Nanobody replacements against a thioredoxin domain protein

The target is thioredoxin domain-containing protein 17 from Cicadellidae.

Target sequence: MVVKHTVEGYEEYLKLLKELEEKKAKVYILFTGSLNNQGVSWCPDCVQAEPAIEEVVNKLPDTVVFVKVLVGNREFWKDKECPFRKDKKVHLSSLPTIVKWNNPERLEGNDFANKEIIEMAFEEDL

Starting nanobody, numbered sequentially along the chain: QVQLVESGGGVVQPGRSLRLSCAASGSTSSILIMGWYRQAPGKQRELVASIYVKGGNTNYADSVKGRFTISRDNSKNTMYLQMNSLKPEDTAVYYCYAFTASKVSPWDTEFKDYWGQGTQVTVSS

Predicted structure:
């Protein structure tokens, strides 16, 4: 069973990924909108993509660490100074985004409309 | 709780070999990655080599590639570091470590580091 973990915010994201990278863990990261006070994501595209993402992720082996990063509320994300947008390694432009850590491969935008494209992003571990 | 016990350190001449062992006991099923760190006097602890417990993928520091080999005996929960062509620069205390991932809830994992007591390796004329 895949190792699943959630962190919220840019500082917690940096702390966790620094540790996992030092350990040479195999990591995939989903960047997604944070939950509001009612436990619902403000990000409609993220909500729409989540069932297909989770279905594929649950097929991953326990040698993979899958990290869900809650980037913050909508106002924080939309700010041009958002650290996730300025980060030189991930430089996010949209949500949801999936990256394979230390690999140029990523999913964004229309990639999430097709479950087969999502599966191909993880194919080496499926 | 994981306990790690290193062995195999010692004093050797440059160019010689040593083999370190690390025996793991306790809650070993949660171990995701095992490896070796080393710390020379006045320096920060650095990763030497690591291995995935399942699958067996390995990683090495550039300074030891081609000279050191990490391996694991799954049946004994024991990890090894074969150190060939030793140099004075390899002198350090070598620490076995284990990185564990324990499921707390569907999207919450507890990650922990466990360290051995260290074993001294000295490479000198």
């Amino acid at each position: 069973m895949v190792v699943k973990h959630t962190v919220e915010g840019y500082e917690e994201y940096l702390k966790l990924l620094k540790e996992l990278e030092e350990k040479k863990a195999k990591v995939y990261i989903l960047f997604t909108g944070s939950l509001n006070n009612q436990g619902v994501s403000w990000c409609p595209d993220c909500v729409q993509a989540e069932p297909a993402i989770e279905e594929v992720v649950n097929k991953l082996p326990d040698t993979v660490v899958f990290v869900k990063v809650l980037v913050g509320n909508r106002e924080f994300w939309k700010d041009k100074e958002c650290p996730f947008r300025k980060d030189k390694k991930v430089h996010l432009s949209s949500l949801p985004t999936i990256v394979k850590w230390n690999n140029p491969e990523r999913l964004e935008g229309n990639d999430f409309a097709n479950k087969e494209i999502i599966e191909m992003a993880f194919e080496e571990d499926l | 709780q994981v306990q790690l016990v290193e062995s195999g350190g010692g004093v050797v001449q440059p160019g010689r070999s040593l083999r370190l062992s690390c025996a793991a006991s306790g809650s070993t099923s949660s171990i995701l990655i095992m490896g070796w760190y080393r710390q020379a006097p006045g320096k920060q602890r650095e990763l030497v080599a690591s291995i995935y417990v399942k699958g067996g993928n390995t990683n090495y520091a550039d300074s030891v590639k081609g000279r050191f080999t990490i391996s694991r005996d799954n049946s004994k929960n024991t990890m090894y570091l074969q150190m060939n062509s030793l140099k004075p620069e390899d002198t350090a205390v070598y620490y076995c470590y284990a990185f564990t991932a324990s499921k707390v809830s569907p999207w919450d994992t507890e990650f922990k580091d466990y360290w051995g007591q260290g074993t001294q390796v000295t490479v000198s004329s």

All structures and binding changes here are computed predictions, not measurements.

What happens with D108Y and T109D in the binder's CDR3 loop? In the starting design, our baseline, D108 only grazes target K4 and H5, while T109 lies against V3 and H5 and hydrogen bonds with H5 and the K4 backbone. The mutant comes out far behind in the prediction and is dropped. It has no reliable pose. A charge beside the nonpolar V3 may be costly, but either replacement could be responsible.

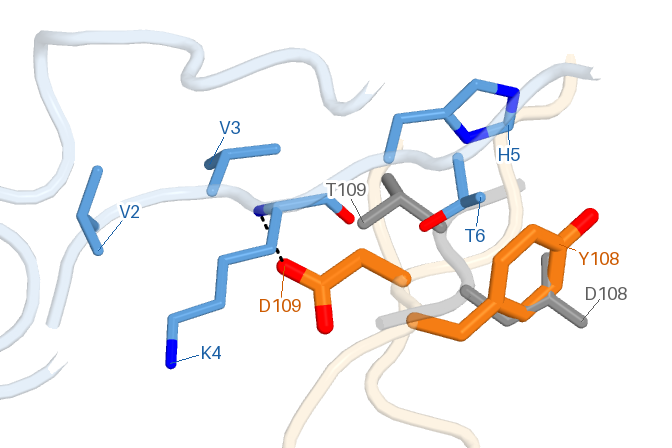
T109D and D108Y near target V3, K4 and H5, with old side chains gray, new ones orange and target residues blue. Here and below, any dashes link polar atoms that lie close in one sampled model; some don't hold up in repeat predictions, and the text doesn't count them.

How about L32G in CDR1 with Y97W in CDR3? L32 brushes target D62, T63 and V65, and Y97 rests on the target's helix residue K23. The pair is computed to be strongly unfavorable, so the baseline stays. No dependable complex emerges; glycine might loosen CDR1, or tryptophan might crowd K23.

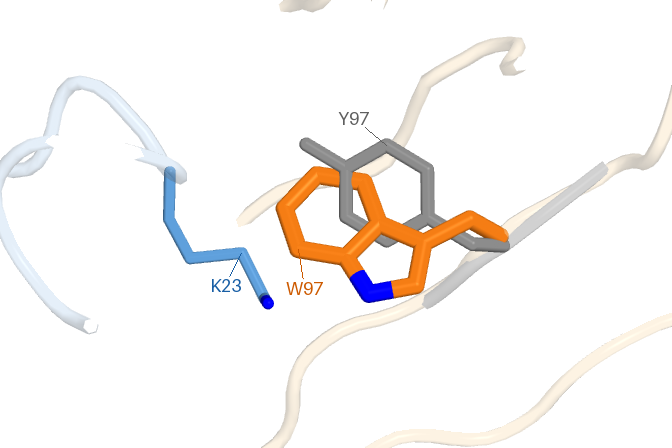
Y97W beside target K23, overlaid on the baseline pose.

What does P106D do, where the CDR3 proline makes only slight contact with target K4? This mutant is expected to be a stronger binder and becomes the baseline. The aspartate forms a salt bridge with K4, the likely source of the gain. Binder W107 also picks up contacts with target H5 and V57, while binder Y52 loses its hydrogen bond to the target's K24 backbone.

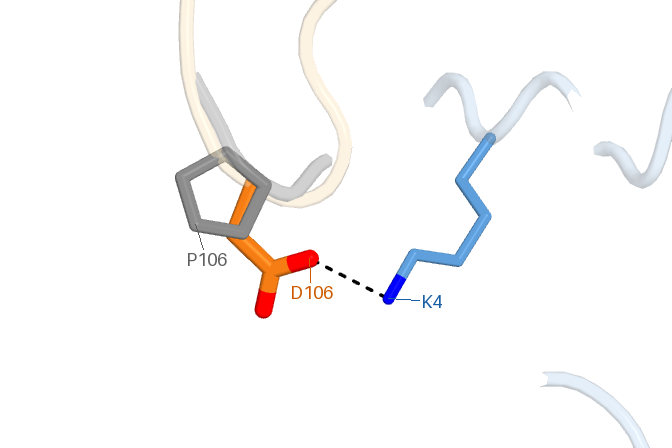
P106D beside target K4.

What if Y52H in CDR2 comes with D108L? Y52 touches target A25 and T63 and hydrogen bonds to the K26 backbone; D108 still skims K4 and H5. The mutant comes out ahead in the prediction, and both replacements are kept. H52 stays against A25 and bonds to the K24 backbone instead, while L108 remains in marginal contact. The smaller ring may suit this target loop better, though its share cannot be separated from the leucine's.

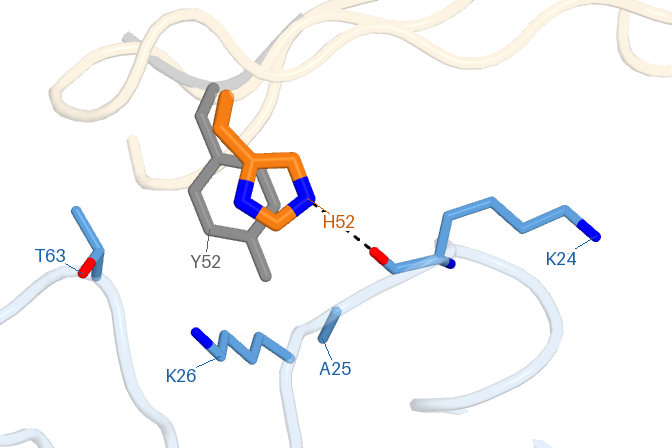
Y52H among target K24, A25, K26 and T63.

How do L32Q and D106G fare together? L32 lightly touches target D62 and V65, and D106 pairs with K4 while sitting near the like charge of E54. A much weaker binder is expected, and neither replacement is kept. The nanobody cannot be placed with confidence. Losing the salt bridge, loosening CDR3 or making position 32 polar could each contribute.

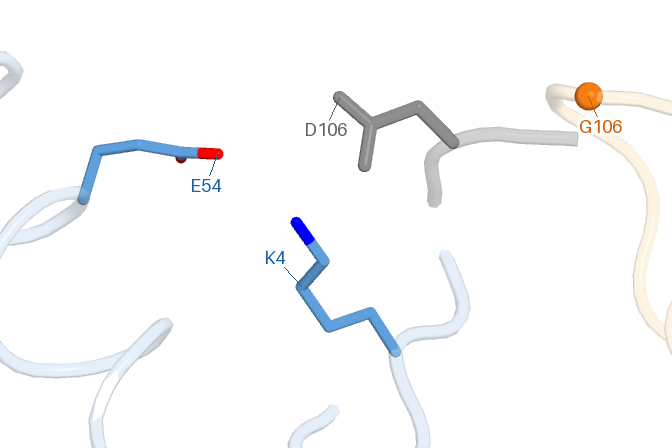
D106G near target K4 and E54, overlaid on the baseline pose.

What follows from N57D and N59Y in CDR2? N57 has no lasting contact with the target, and N59 leans on target K24. The pair is computed to be favorable and joins the baseline. D57 makes a salt bridge with target K26, and Y59 keeps the K24 contact. The new charge pair is a plausible reason, although an aromatic ring may also cover the lysine's hydrocarbon stem better.

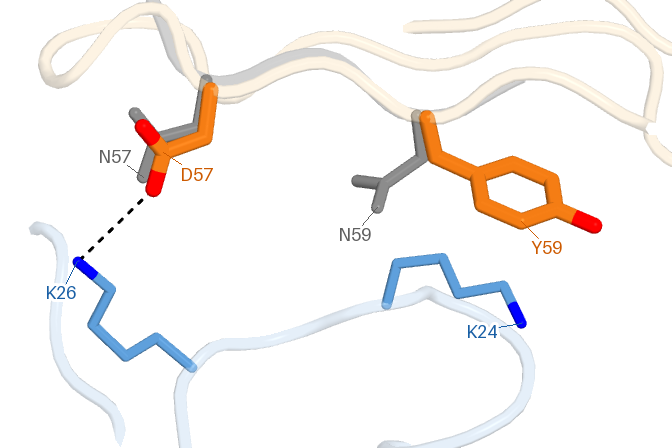
N59Y and N57D with target K24 and K26.

And I33F with F111E? In CDR1, I33 sits against target K23 and A25; in CDR3, F111 covers V3, H5, L16 and V65. The prediction puts this mutant far behind, and it is set aside. No trustworthy pose is found. Glutamate probably suits that largely nonpolar patch poorly, but the added bulk at 33 may matter too.

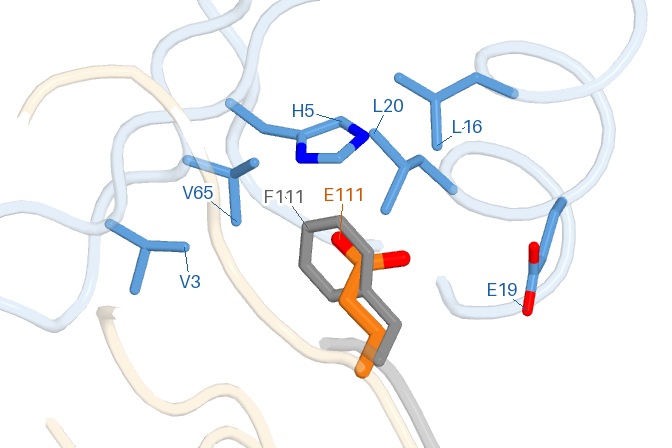
F111E near target V3, H5, L16 and V65, overlaid on the baseline pose.

What about F99V alone, where the CDR3 ring meets L20 and K23 on the target's helix? It is computed to be highly unfavorable, so F99 stays. The mutant's binding geometry is uncertain. Since valine is also nonpolar, the position seems to need the reach or flat surface of the ring.

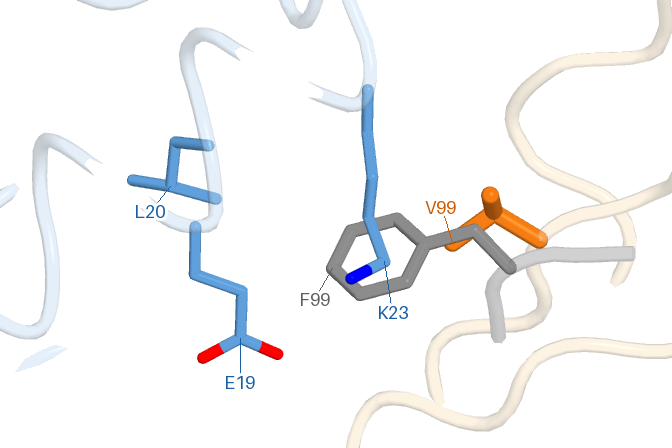
F99V beside target E19, L20 and K23.

What does T109W make of the threonine's contacts with target V3, K4 and H5? This mutant is expected to be a weaker binder and is not adopted. Tryptophan keeps the hydrogen bonds and lies against target M1, V3 and K4, but neither it nor binder W107 now packs against H5. A small side chain may let CDR3 settle more closely along this strand.

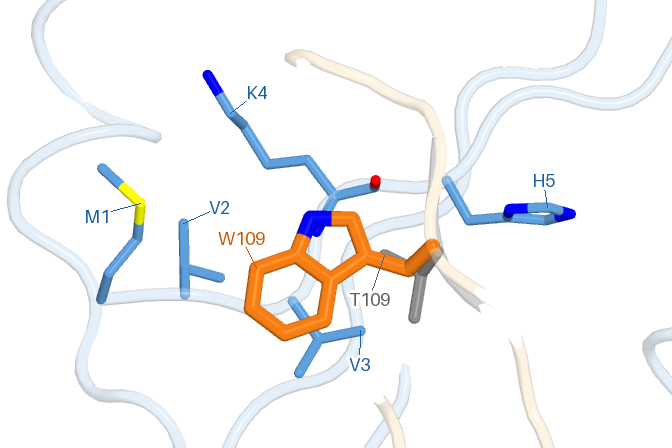
T109W along target M1, V3, K4 and H5.

Where do L32F and H52Y lead? L32 now rests on target V3, and H52 touches A25 and bonds to the K24 backbone. The mutant comes out behind in the prediction, leaving the baseline in place. F32 reaches target V3, T63 and V65, Y52 shifts to T63 and the K26 backbone, and binder F111 loses V65. Perhaps F32 competes with F111, or histidine fits better at 52; the pair cannot tell us which.

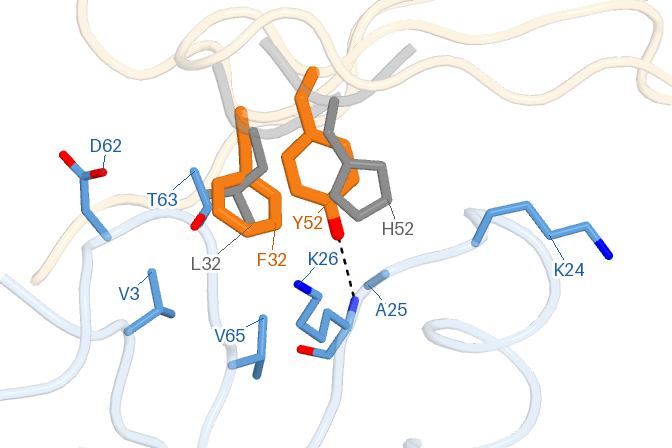
L32F and H52Y with target V3, K24, K26, T63 and V65.

What of S50P and G55N in CDR2? S50 only just reaches target K23 and K24, as G55 does T63. The combination is computed to be very unfavorable and is discarded. It yields no credible pose, and such faint contacts do not explain the loss. Proline may distort the nanobody's own backbone.

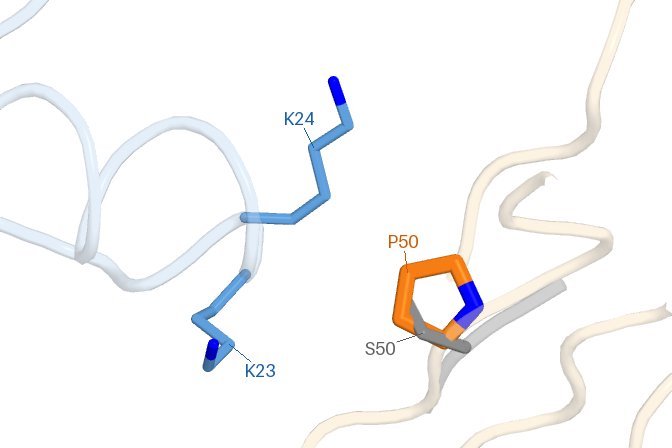
S50P near target K23 and K24, overlaid on the baseline pose.

How does the binder respond to H52T and W107D? H52 holds target K24 and A25, while W107 nestles among K4, H5, E54, V57, F66 and K68 and hydrogen bonds with T6 and E54. A far weaker binder is expected, so the baseline stands. No clear docking emerges. Aspartate would give up the ring's broad packing and bring negative charge near E54, a likely cause, though H52T may add to it.

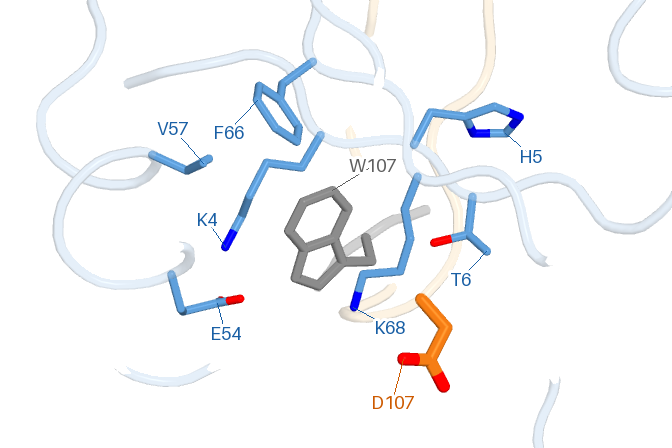
W107D among target K4, T6, E54, V57, F66 and K68, overlaid on the baseline pose.

What comes of G55D with Y97F? G55 grazes target T63, and Y97 both touches K23 and hydrogen bonds to it. The mutant comes out about level in the prediction and is not carried forward. D55 gains a salt bridge with target K26 and lies against T63, while F97 keeps its packing without the hydrogen bond. Binder D57 and F99 also gain packing against target K26 and E19, respectively. Gains and losses might cancel, or all might be small.

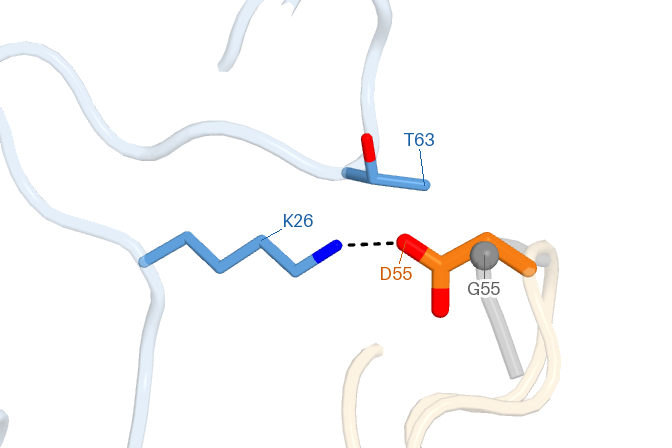
G55D with target K26 and T63.

What does L32T do by itself, given the leucine's contact with target V3? It is computed to be strongly unfavorable, and L32 remains. The complex is no longer reliably placed. So modest a contact hardly explains this, but together with the glycine and glutamine mutants it suggests that a sizeable nonpolar side chain here supports the shape of CDR1.

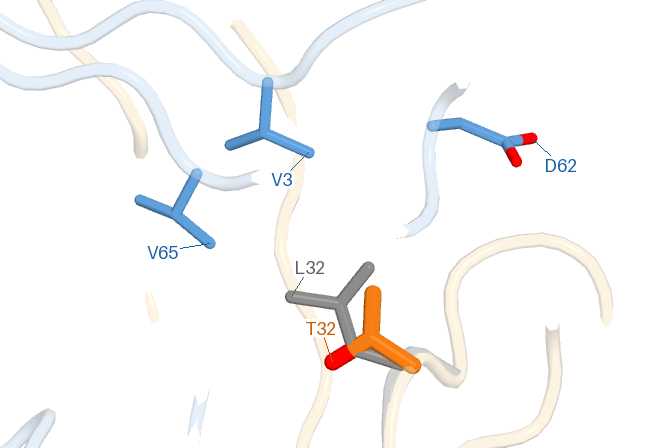
L32T near target V3, D62 and V65, overlaid on the baseline pose.

And G55D by itself, at the glycine that skims target T63? Predicted binding is essentially unchanged, and the baseline keeps G55. D55 again pairs with target K26 and touches T63, and binder D57 again packs against K26. With D57 already serving that lysine, another acid may add little. The comparison also implies that the hydroxyl of Y97 is dispensable, at least alongside D55.

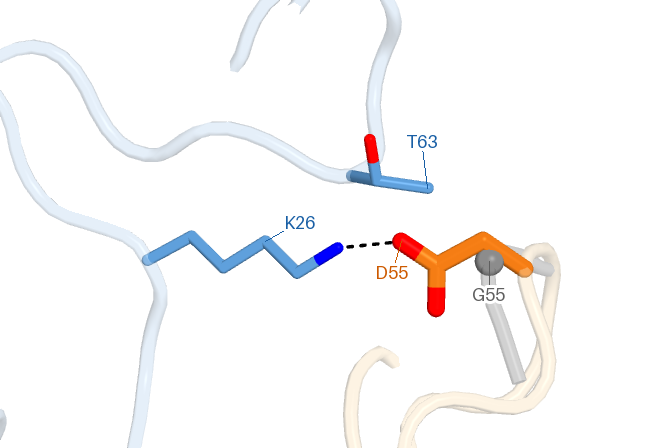
G55D beside target K26 and T63.

What happens with I33R and D113P? I33 touches target K23 and A25, and D113 in CDR3 forms a salt bridge with K23 while lying near the acidic E19. The mutant comes out far behind in the prediction and is dropped. It has no convincing pose. Arginine may be repelled by the target's lysines, while proline removes a salt bridge and may strain the loop.

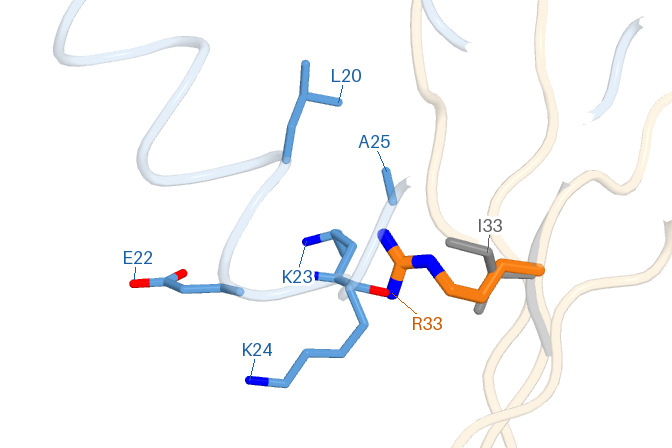
I33R near target K23, K24 and A25, overlaid on the baseline pose.

The best design carries Y52H, N57D, N59Y, P106D and D108L. It is expected to be a much stronger binder than the start, and its interface is predicted with confidence.

Final sequence: QVQLVESGGGVVQPGRSLRLSCAASGSTSSILIMGWYRQAPGKQRELVASIHVKGGDTYYADSVKGRFTISRDNSKNTMYLQMNSLKPEDTAVYYCYAFTASKVSDWLTEFKDYWGQGTQVTVSS

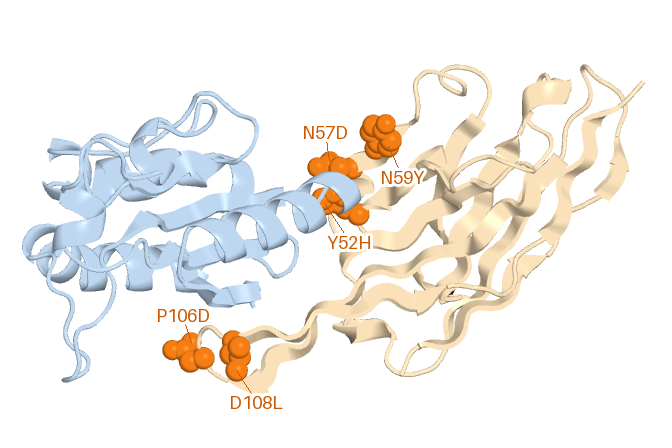
The final complex, with the target pale blue, the binder pale orange and side chains that differ from the start as orange spheres.

What, then, does this target want? Along its N-terminal strand, the predictions favor a CDR3 that makes backbone hydrogen bonds, with tryptophan at 107, a small threonine at 109 and phenylalanine at 111 over the nonpolar patch. Against the helix they favor aromatic rings at 99 and 97, where tyrosine and phenylalanine appear interchangeable. The target's K4, K23 and K26 are met by acids at binder positions 106, 113 and 57, and its K24 and A25 loop by I33, H52 and Y59. Leucine is the best residue tried at 32.

The predictions argue against shrinking F99, putting a small polar residue at 32 or a bulky one at 109, and they give no reward for a second acid at target K26. Less certainly, because the replacements came in pairs, they also discourage charges at 33, 107, 109 and 111, and prolines at 50 and 113.